Researcher: The target is a histidine triad domain protein, with this sequence: MEKLVEDCLFCKIIRGEVPSYTVFENDDVKAFLDLSQVNPGHTLMVPKKHIVNLFDYTKEDAQQYLQYIPEIANAIKKAFPNVTAMNITTNNGKAANQVVMHSHIHFIPRFEGDGLKLMTRNNADKYDEAKYNEIAEKIKEQF

The starting minibinder is: GKSVEEKIDELVELAPKDVIESYKGFIDLLREYPEDFNKIAKAFSNLILSQRNTKYFQKGAEAYVSFAIRNGKYAAILYIV

Predicted structure:
Amino acid sequence: MEKLVEDCLFCKIIRGEVPSYTVFENDDVKAFLDLSQVNPGHTLMVPKKHIVNLFDYTKEDAQQYLQYIPEIANAIKKAFPNVTAMNITTNNGKAANQVVMHSHIHFIPRFEGDGLKLMTRNNADKYDEAKYNEIAEKIKEQF
Amino acid sequence: GKSVEEKIDELVELAPKDVIESYKGFIDLLREYPEDFNKIAKAFSNLILSQRNTKYFQKGAEAYVSFAIRNGKYAAILYIV
Repeated sequence: MEKLVEDCLFCKIIRGEVPSYTVFENDDVKAFLDLSQVNPGHTLMVPKKHIVNLFDYTKEDAQQYLQYIPEIANAIKKAFPNVTAMNITTNNGKAANQVVMHSHIHFIPRFEGDGLKLMTRNNADKYDEAKYNEIAEKIKEQF
Repeated sequence: GKSVEEKIDELVELAPKDVIESYKGFIDLLREYPEDFNKIAKAFSNLILSQRNTKYFQKGAEAYVSFAIRNGKYAAILYIV
């Protein structure tokens, strides 16, 4: 078992100390229902290692824990015949609304006419080719 | 006296005018009516989630999570994850 911590909700769920509606579990990950149920079947997957968010994954962590995302996504899609799409998201950091500091992947089933709107904005009018090149170079320099 | 349901409704109606005061009211309600925890927690979490795109989300989430931990109500945190 990878390292778990005492005071983390997801670590407590992994240890069986807090109940959950588990939908998938193996040695690497546990997946269980999100209780808000944004759409029916809204599911969380957590690694069985206390990794705060994606910024803290090693390459090995990603290979070990994130490999199950397609399998879980497909099982949810098969369980609900009207589901034709899915948002798969993760909140990394307080400013991105991460509430529990243990990495988790949201699977949010989508269907035609579901009425769910994600807040977005378009700032394209503030950018030209020079500005895009500047941003792209800043990011490239960090590899 | 007012029922817990009526008190919840009043706090929900207050939120557009003063969300911080509504949060405080929900915390007080959770303390006063522990046997109604789930009902109050569902309404409070719904309010917090409605603030997801405002500066008030983090304050609400922190208050809710802190209360849940102090009172051993860990599973309720799954309402706002």

Modeller: Every structure and change in binding we discuss is a computational prediction, not an observation.

Researcher: The first mutant combines I77V, Y79F and I80V in the binder. Ile77 rests on the target's Leu9, Tyr79 on its Leu35 and Ile80 on its Val99. What happens?

Modeller: Computed binding goes down. Val77 and Phe79 keep their partners, but Val80 only grazes Val99. The binder's Leu78 gains target Phe10, while its contact with Leu9 and others nearby are lost. Trimming several side chains together probably loosens the fit. The starting sequence remains the working design.

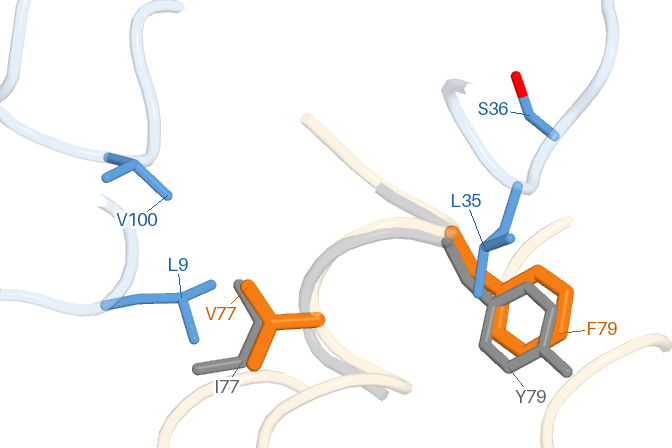
I77V and Y79F near target Leu9, Leu35, Ser36 and Val100, with old side chains gray, new ones orange and target residues blue. Throughout, dashed lines are the polar contacts of just the one model drawn; the description keeps to bonds found in a majority of the models.

Researcher: What about Y74R? Tyr74 lies against the target's Lys12 and Val18.

Modeller: It is predicted to impair binding severely, and is dropped. No reliable pose emerges. Arginine would replace a ring suited to nonpolar surfaces with a positive charge beside Lys12, a likely mismatch.

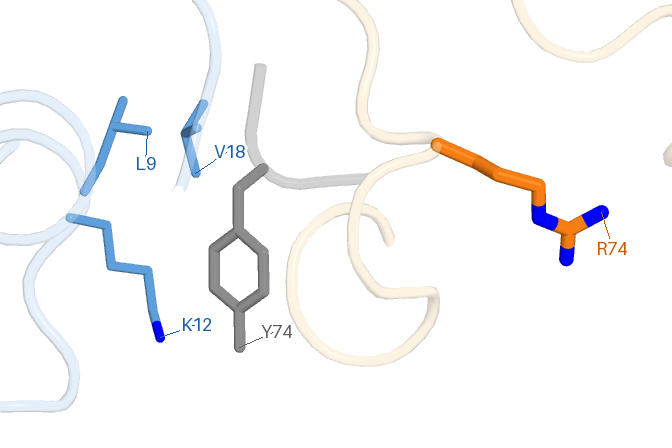
Y74R laid onto the earlier design's pose, with target Leu9, Lys12 and Val18.

Researcher: Next are N46D, N53D and F57Y. Asn46 has no steady partner, Asn53 touches target Met119, and Phe57 sits on target Asn97 and Val99.

Modeller: This mutant is inferior by the score, so the working design stands. All three positions behave as before, and the contacts don't explain the decline.

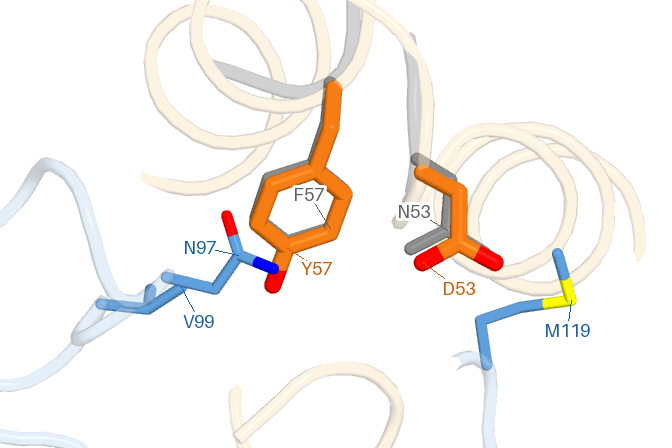
F57Y and N53D with target Asn97, Val99 and Met119.

Researcher: And R52F, Q58G and I80Y? Arg52 makes a backbone hydrogen bond to target Asn97, Gln58 lies along target Lys94 and hydrogen-bonds to its backbone, and Ile80 meets Val99.

Modeller: Computed binding falls sharply, and we keep none of them. The binder can't be placed with confidence. Glycine removes the side chain that reached Lys94 and may weaken the fourth helix, though either new ring could also interfere.

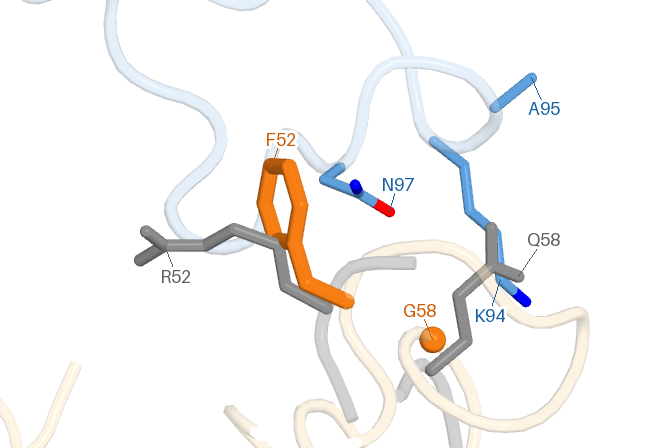
R52F and Q58G with target Lys94, Ala95 and Asn97.

Researcher: How about A61M, Y74F and V81P? Ala61 brushes target Val99, Tyr74 covers Lys12 and Val18, and the terminal Val81 nestles against target Phe10, Leu44 and His104.

Modeller: They are expected to hurt badly and are set aside. The pose is uncertain. Methionine may crowd Val99, proline may distort the binder's tail, or the tyrosine hydroxyl may matter; I can't separate these.

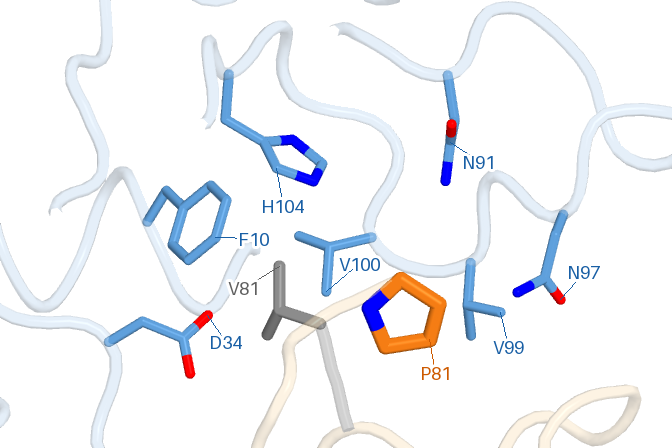
V81P with target residues including Phe10, Val99, Val100 and His104.

Researcher: Take N53S, F57E and A75D. Asn53 meets Met119, Phe57 meets Asn97 and Val99, and Ala75 lightly touches the target's Leu9, Val18, Pro19 and Leu35.

Modeller: That mutant is far inferior by the score and isn't kept. It has no dependable pose. Two carboxylates would face largely nonpolar surfaces, where shedding their water is probably costly.

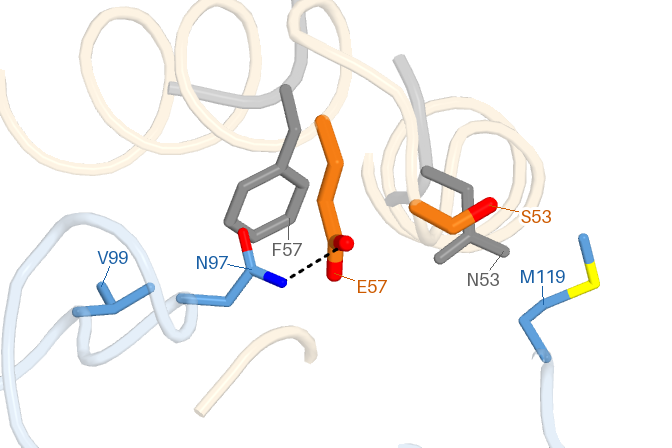
F57E and N53S with target Asn97, Val99 and Met119.

Researcher: What of R52E, Y74W and V81N? These replace the residue bonded to Asn97, the ring on Lys12 and Val18, and the valine against Phe10, Leu44 and His104.

Modeller: Together they are predicted to diminish binding greatly, so nothing changes. Without a trustworthy pose I can only suggest causes: a reversed charge, a bulkier ring, or a polar amide in a mostly hydrophobic recess.

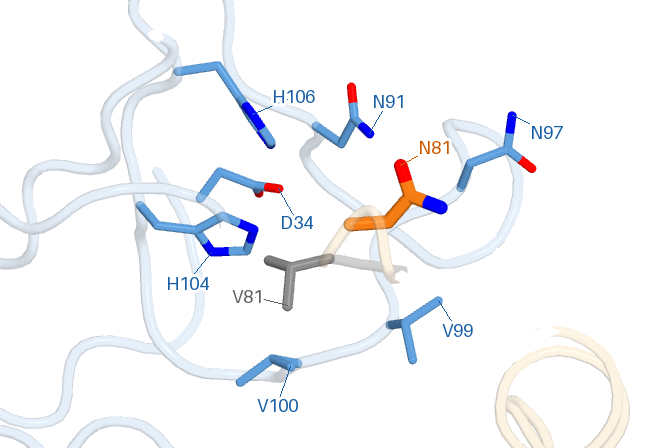
V81N with target residues including Asp34, Asn91, His104 and His106.

Researcher: Now A75M alone, at the alanine that skims Leu9, Val18, Pro19 and Leu35.

Modeller: Computed binding goes up, and Met75 enters the working design. It settles on the target's Pro19, and the binder's Leu78 picks up Phe10. A long, flexible, nonpolar side chain seems to reach a surface that alanine was too short to cover.

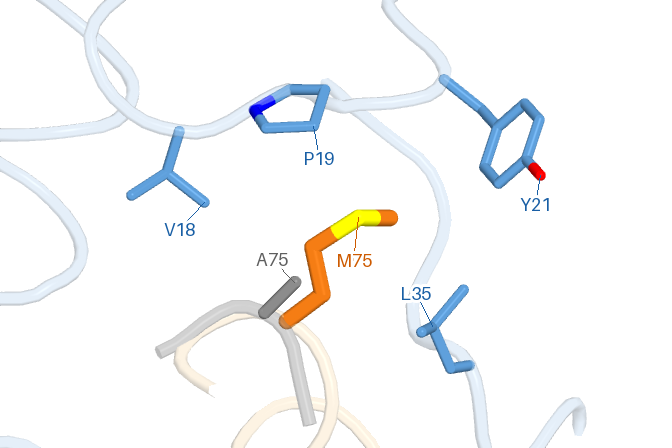
A75M with target Val18, Pro19, Tyr21 and Leu35.

Researcher: Then Q58M with I80V? Gln58 has its hydrogen bond to the Lys94 backbone, and Ile80 leans on Val99.

Modeller: The pair is predicted to improve binding, and both carry forward. Met58 gives up the hydrogen bond but spreads over target Lys94, Asn97, Gln98 and Val99. Val80 draws back from Val99, while the binder's Ala61 now rests on it. Broader packing plausibly outweighs the lost bond, though neither mutation appears alone.

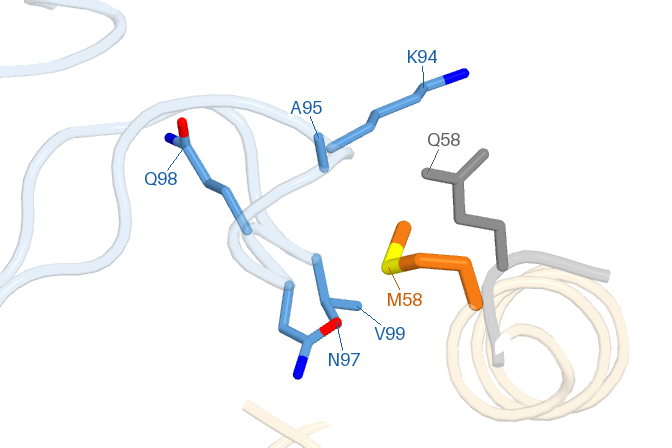
Q58M with target Lys94, Ala95, Asn97, Gln98 and Val99.

Researcher: Consider F57H, L78F and Y79H. Phe57 covers Asn97 and Val99, and Tyr79 touches Leu35. Leu78 sits among target Leu9, Phe10, Ile13, Phe32 and Leu35, and shares a backbone hydrogen bond with Leu35.

Modeller: Computed binding drops steeply, and the mutant is discarded. His57 loses Val99, while His79 stays on Leu35. Phe78 reaches target Ser20 but loses Phe10 and the backbone bond. The binder's Tyr74 gains a hydrogen bond to Asp7 but leaves Val18, and Val81 leaves His104. The larger ring at 78 may push this segment out of place.

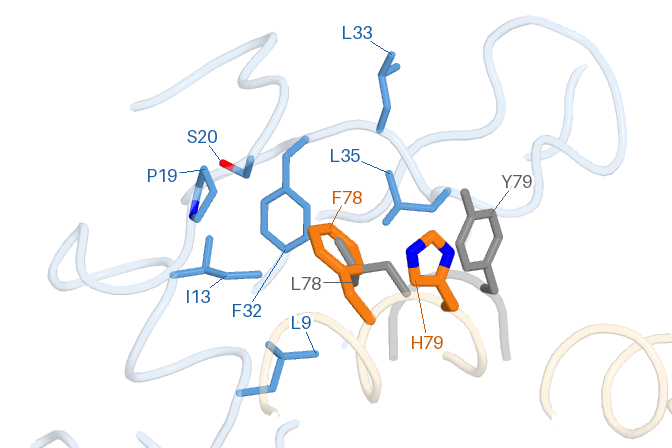
L78F and Y79H with target residues including Leu9, Ile13, Phe32 and Leu35.

Researcher: What do R52F, M58R and E62Q do? Arg52 bonds to Asn97, Met58 spans Lys94 and Asn97 through Val99, and Glu62 forms a salt bridge with Lys94.

Modeller: They are expected to hurt a great deal, and the working design stays. No convincing pose is found. Removing the acid and adding a positive charge beside the target's Lys94 could turn attraction into repulsion, although Phe52 may contribute too.

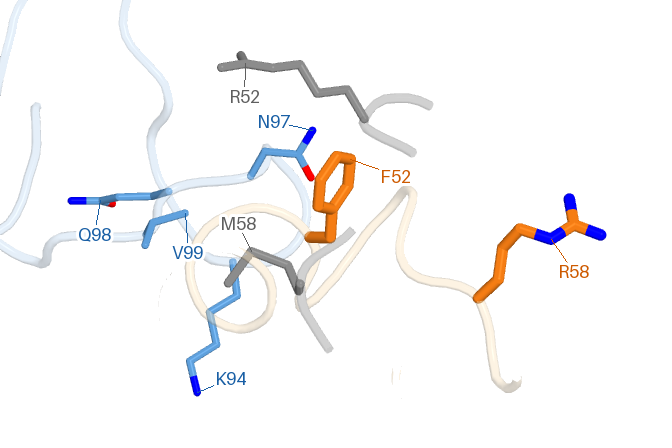
M58R and R52F laid onto the earlier design's pose, with target Lys94, Asn97, Gln98 and Val99.

Researcher: Next come S45A, K59E and I69W. None of the old residues makes steady contact with the target.

Modeller: This mutant is superior by the score and becomes the working design. Ala45 and Glu59 still have no steady partner, but Trp69 lies across the target's Asp7, Cys8, Leu9 and Lys12. Its broad ring probably extends the interface, though the other mutations could help through helix stability or charge.

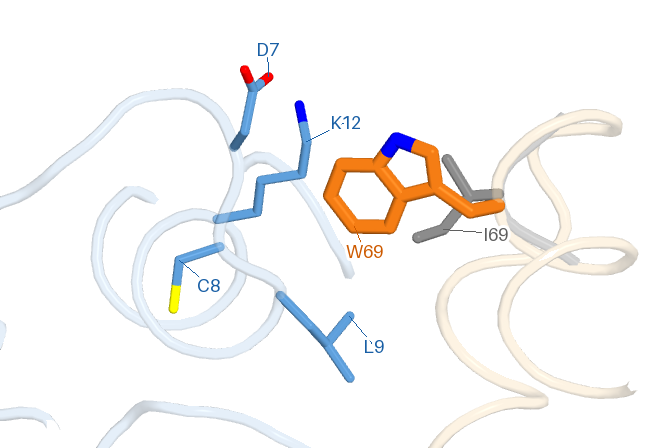
I69W with target Asp7, Cys8, Leu9 and Lys12.

Researcher: And N38D with Y79K? Asn38 has no regular target partner, and Tyr79 rests on Leu35.

Modeller: Computed binding is about unchanged, so they aren't adopted. Asp38 makes no lasting contact, and Lys79 just brushes target Leu35 and Ser36. The ring at 79 appears dispensable.

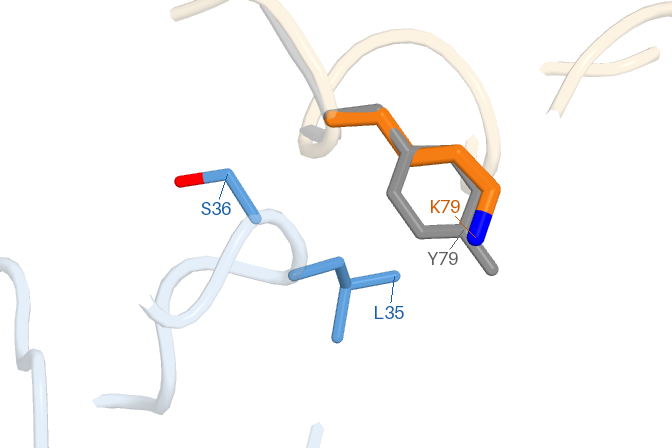
Y79K with target Leu35 and Ser36.

Researcher: What about L49S alone? Leu49, in the third helix, only grazes the target's Ser36.

Modeller: It is predicted to impair binding heavily and isn't kept. The pose becomes unreliable, which so faint a contact doesn't explain. Leucine may support the binder's own packing in this sequence.

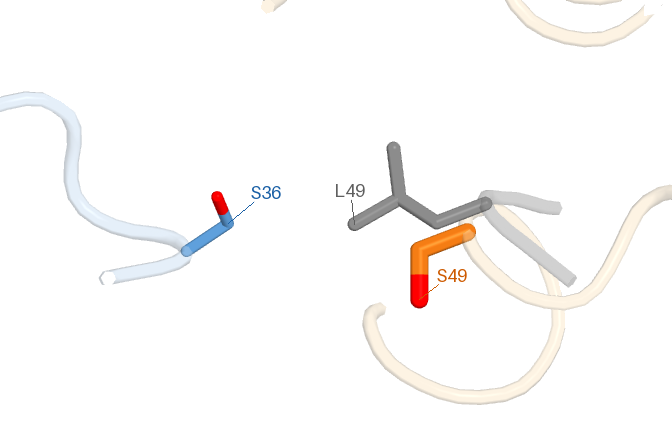
L49S laid onto the earlier design's pose, with target Ser36.

Researcher: Suppose P16E, L49S and Y79K come together. Pro16 has no steady target contact, Leu49 skims Ser36, and Tyr79 meets Leu35.

Modeller: Computed binding goes far down, with no credible pose, and we leave the mutant behind. Ser49 could account for this, since it has a similar effect alone.

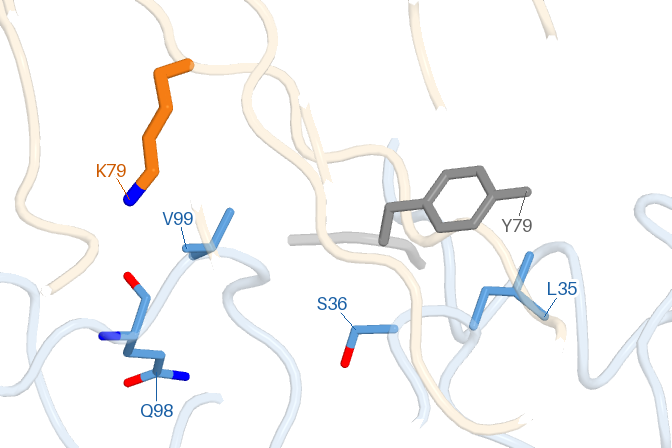
Y79K laid onto the earlier design's pose, with target Leu35, Ser36, Gln98 and Val99.

Researcher: And L49S, N53Y and Y79K? Besides the residues beside Ser36 and Leu35, that replaces the asparagine on Met119.

Modeller: It is much inferior by the score, and is also dropped. The binder's placement is again uncertain. With Ser49 present, this says little about tyrosine at 53 itself.

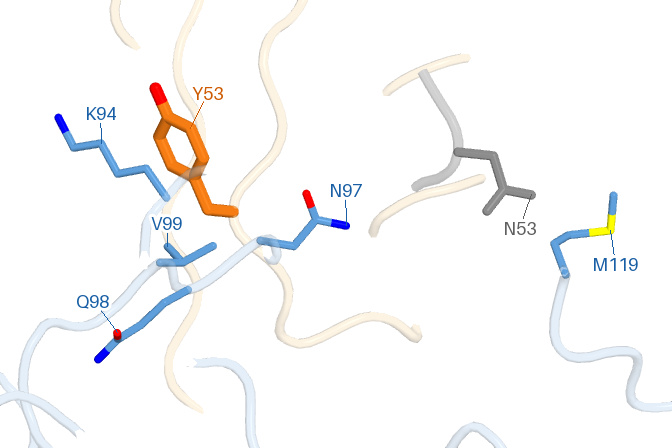
N53Y laid onto the earlier design's pose, with target residues including Asn97 and Met119.

Researcher: How do A61V and I77N fare? Ala61 now sits against target Val99, and Ile77 against Leu9.

Modeller: They are predicted to diminish binding substantially, so the working design holds. There is no firm pose to inspect. Branched valine may crowd Val99 and suits a helix less than alanine, while asparagine offers Leu9 a polar partner.

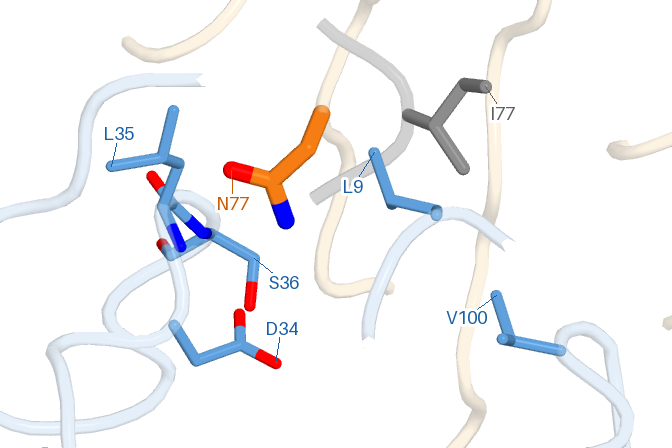
I77N laid onto the earlier design's pose, with target residues including Leu9 and Leu35.

Researcher: Now L49S, Y64F and Y79K. Leu49 skims Ser36, Tyr64 has no steady target contact, and Tyr79 lies on Leu35.

Modeller: The combination is predicted to boost binding, and all three join the working design. Ser49 and Phe64 have no steady partners, and Lys79 barely reaches Leu35 and Ser36, so the contacts don't explain the gain. Phe64 sets this apart from the earlier Ser49 mutants. Losing its hydroxyl may let the binder pack differently and accommodate serine, but that is conjecture.

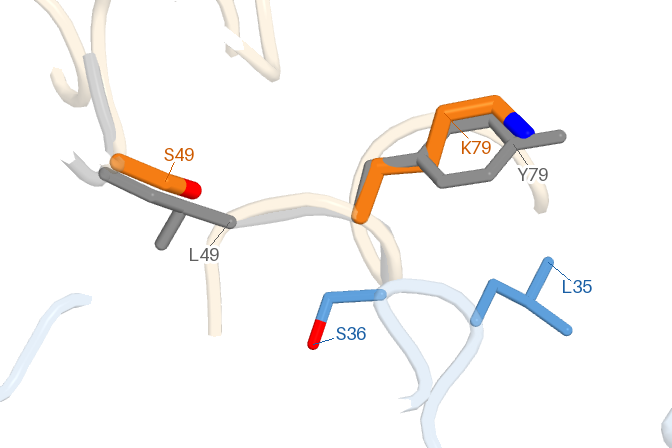
Y79K and L49S with target Leu35 and Ser36.

Researcher: What about N53D, M58Y and W69I? Asn53 touches Met119, Met58 covers Lys94 and Asn97 through Val99, and Trp69 covers Asp7, Cys8, Leu9 and Lys12.

Modeller: Computed binding goes down a long way, and none is kept. Asp53 stays on Met119, but Tyr58 retains only Lys94, Ile69 has no steady contact, and Glu62 loses its salt bridge. New contacts from the binder's Met75 to Tyr21 and Leu35, and from Val81 to Leu44, apparently can't make up for this.

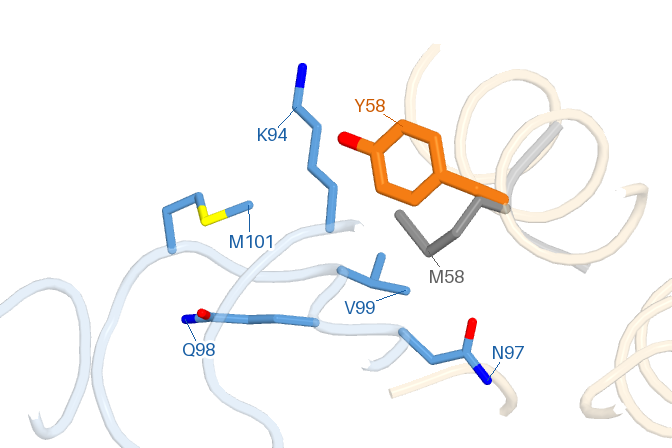
M58Y with target Lys94, Asn97, Gln98, Val99 and Met101.

Researcher: Which design is best overall?

Modeller: The one carrying S45A, L49S, Q58M, K59E, Y64F, I69W, A75M, Y79K and I80V. It is far superior to the start by the score, and its predicted interface is confident. Its sequence is: GKSVEEKIDELVELAPKDVIESYKGFIDLLREYPEDFNKIAKAFANLISSQRNTKYFMEGAEAFVSFAWRNGKYMAILKVV

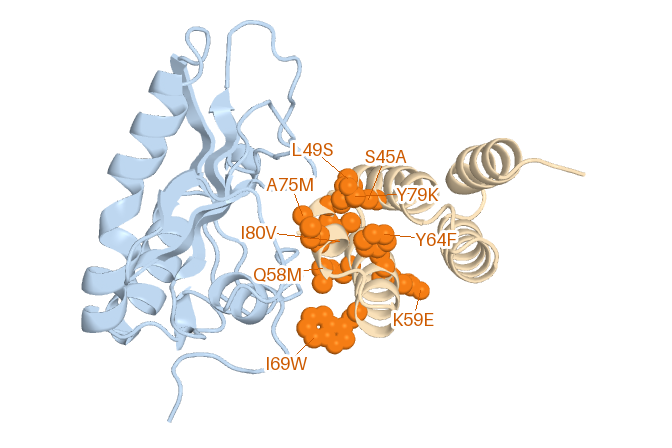
The whole final complex, with the target pale blue, the binder pale orange and side chains that differ from the start as orange spheres.

Researcher: So what does this target want from a binder?

Modeller: The predictions favor nonpolar coverage of two regions. In one, the binder's Leu78 fits among target Leu9, Ile13, Phe32 and Leu35, with a backbone hydrogen bond to Leu35. Around it are Ile77 on Leu9, Tyr74 on Lys12 and Val18, a flexible Met75 on Pro19, a broad Trp69 over Asp7 to Leu9 and Lys12, and a compact Val81 against Phe10 and His104.

In the other, the target's loop from Lys94 to Val99 takes the binder's aromatic Phe57, pliable Met58, small Ala61 and acidic Glu62, which pairs with Lys94. Arg52 adds a backbone hydrogen bond to Asn97, and Asn53 touches Met119.

The predictions argue against arginine at binder position 74 and, less certainly because those mutations come in groups, against polar or charged residues at 57, 75, 77 and 81, extra bulk at 61 and 78, and a positive charge facing Lys94. Position 79 tolerates lysine. They also favor judging residues outside the interface in context: serine at 49 is predicted to be costly in every mutant except the one that also has Phe64.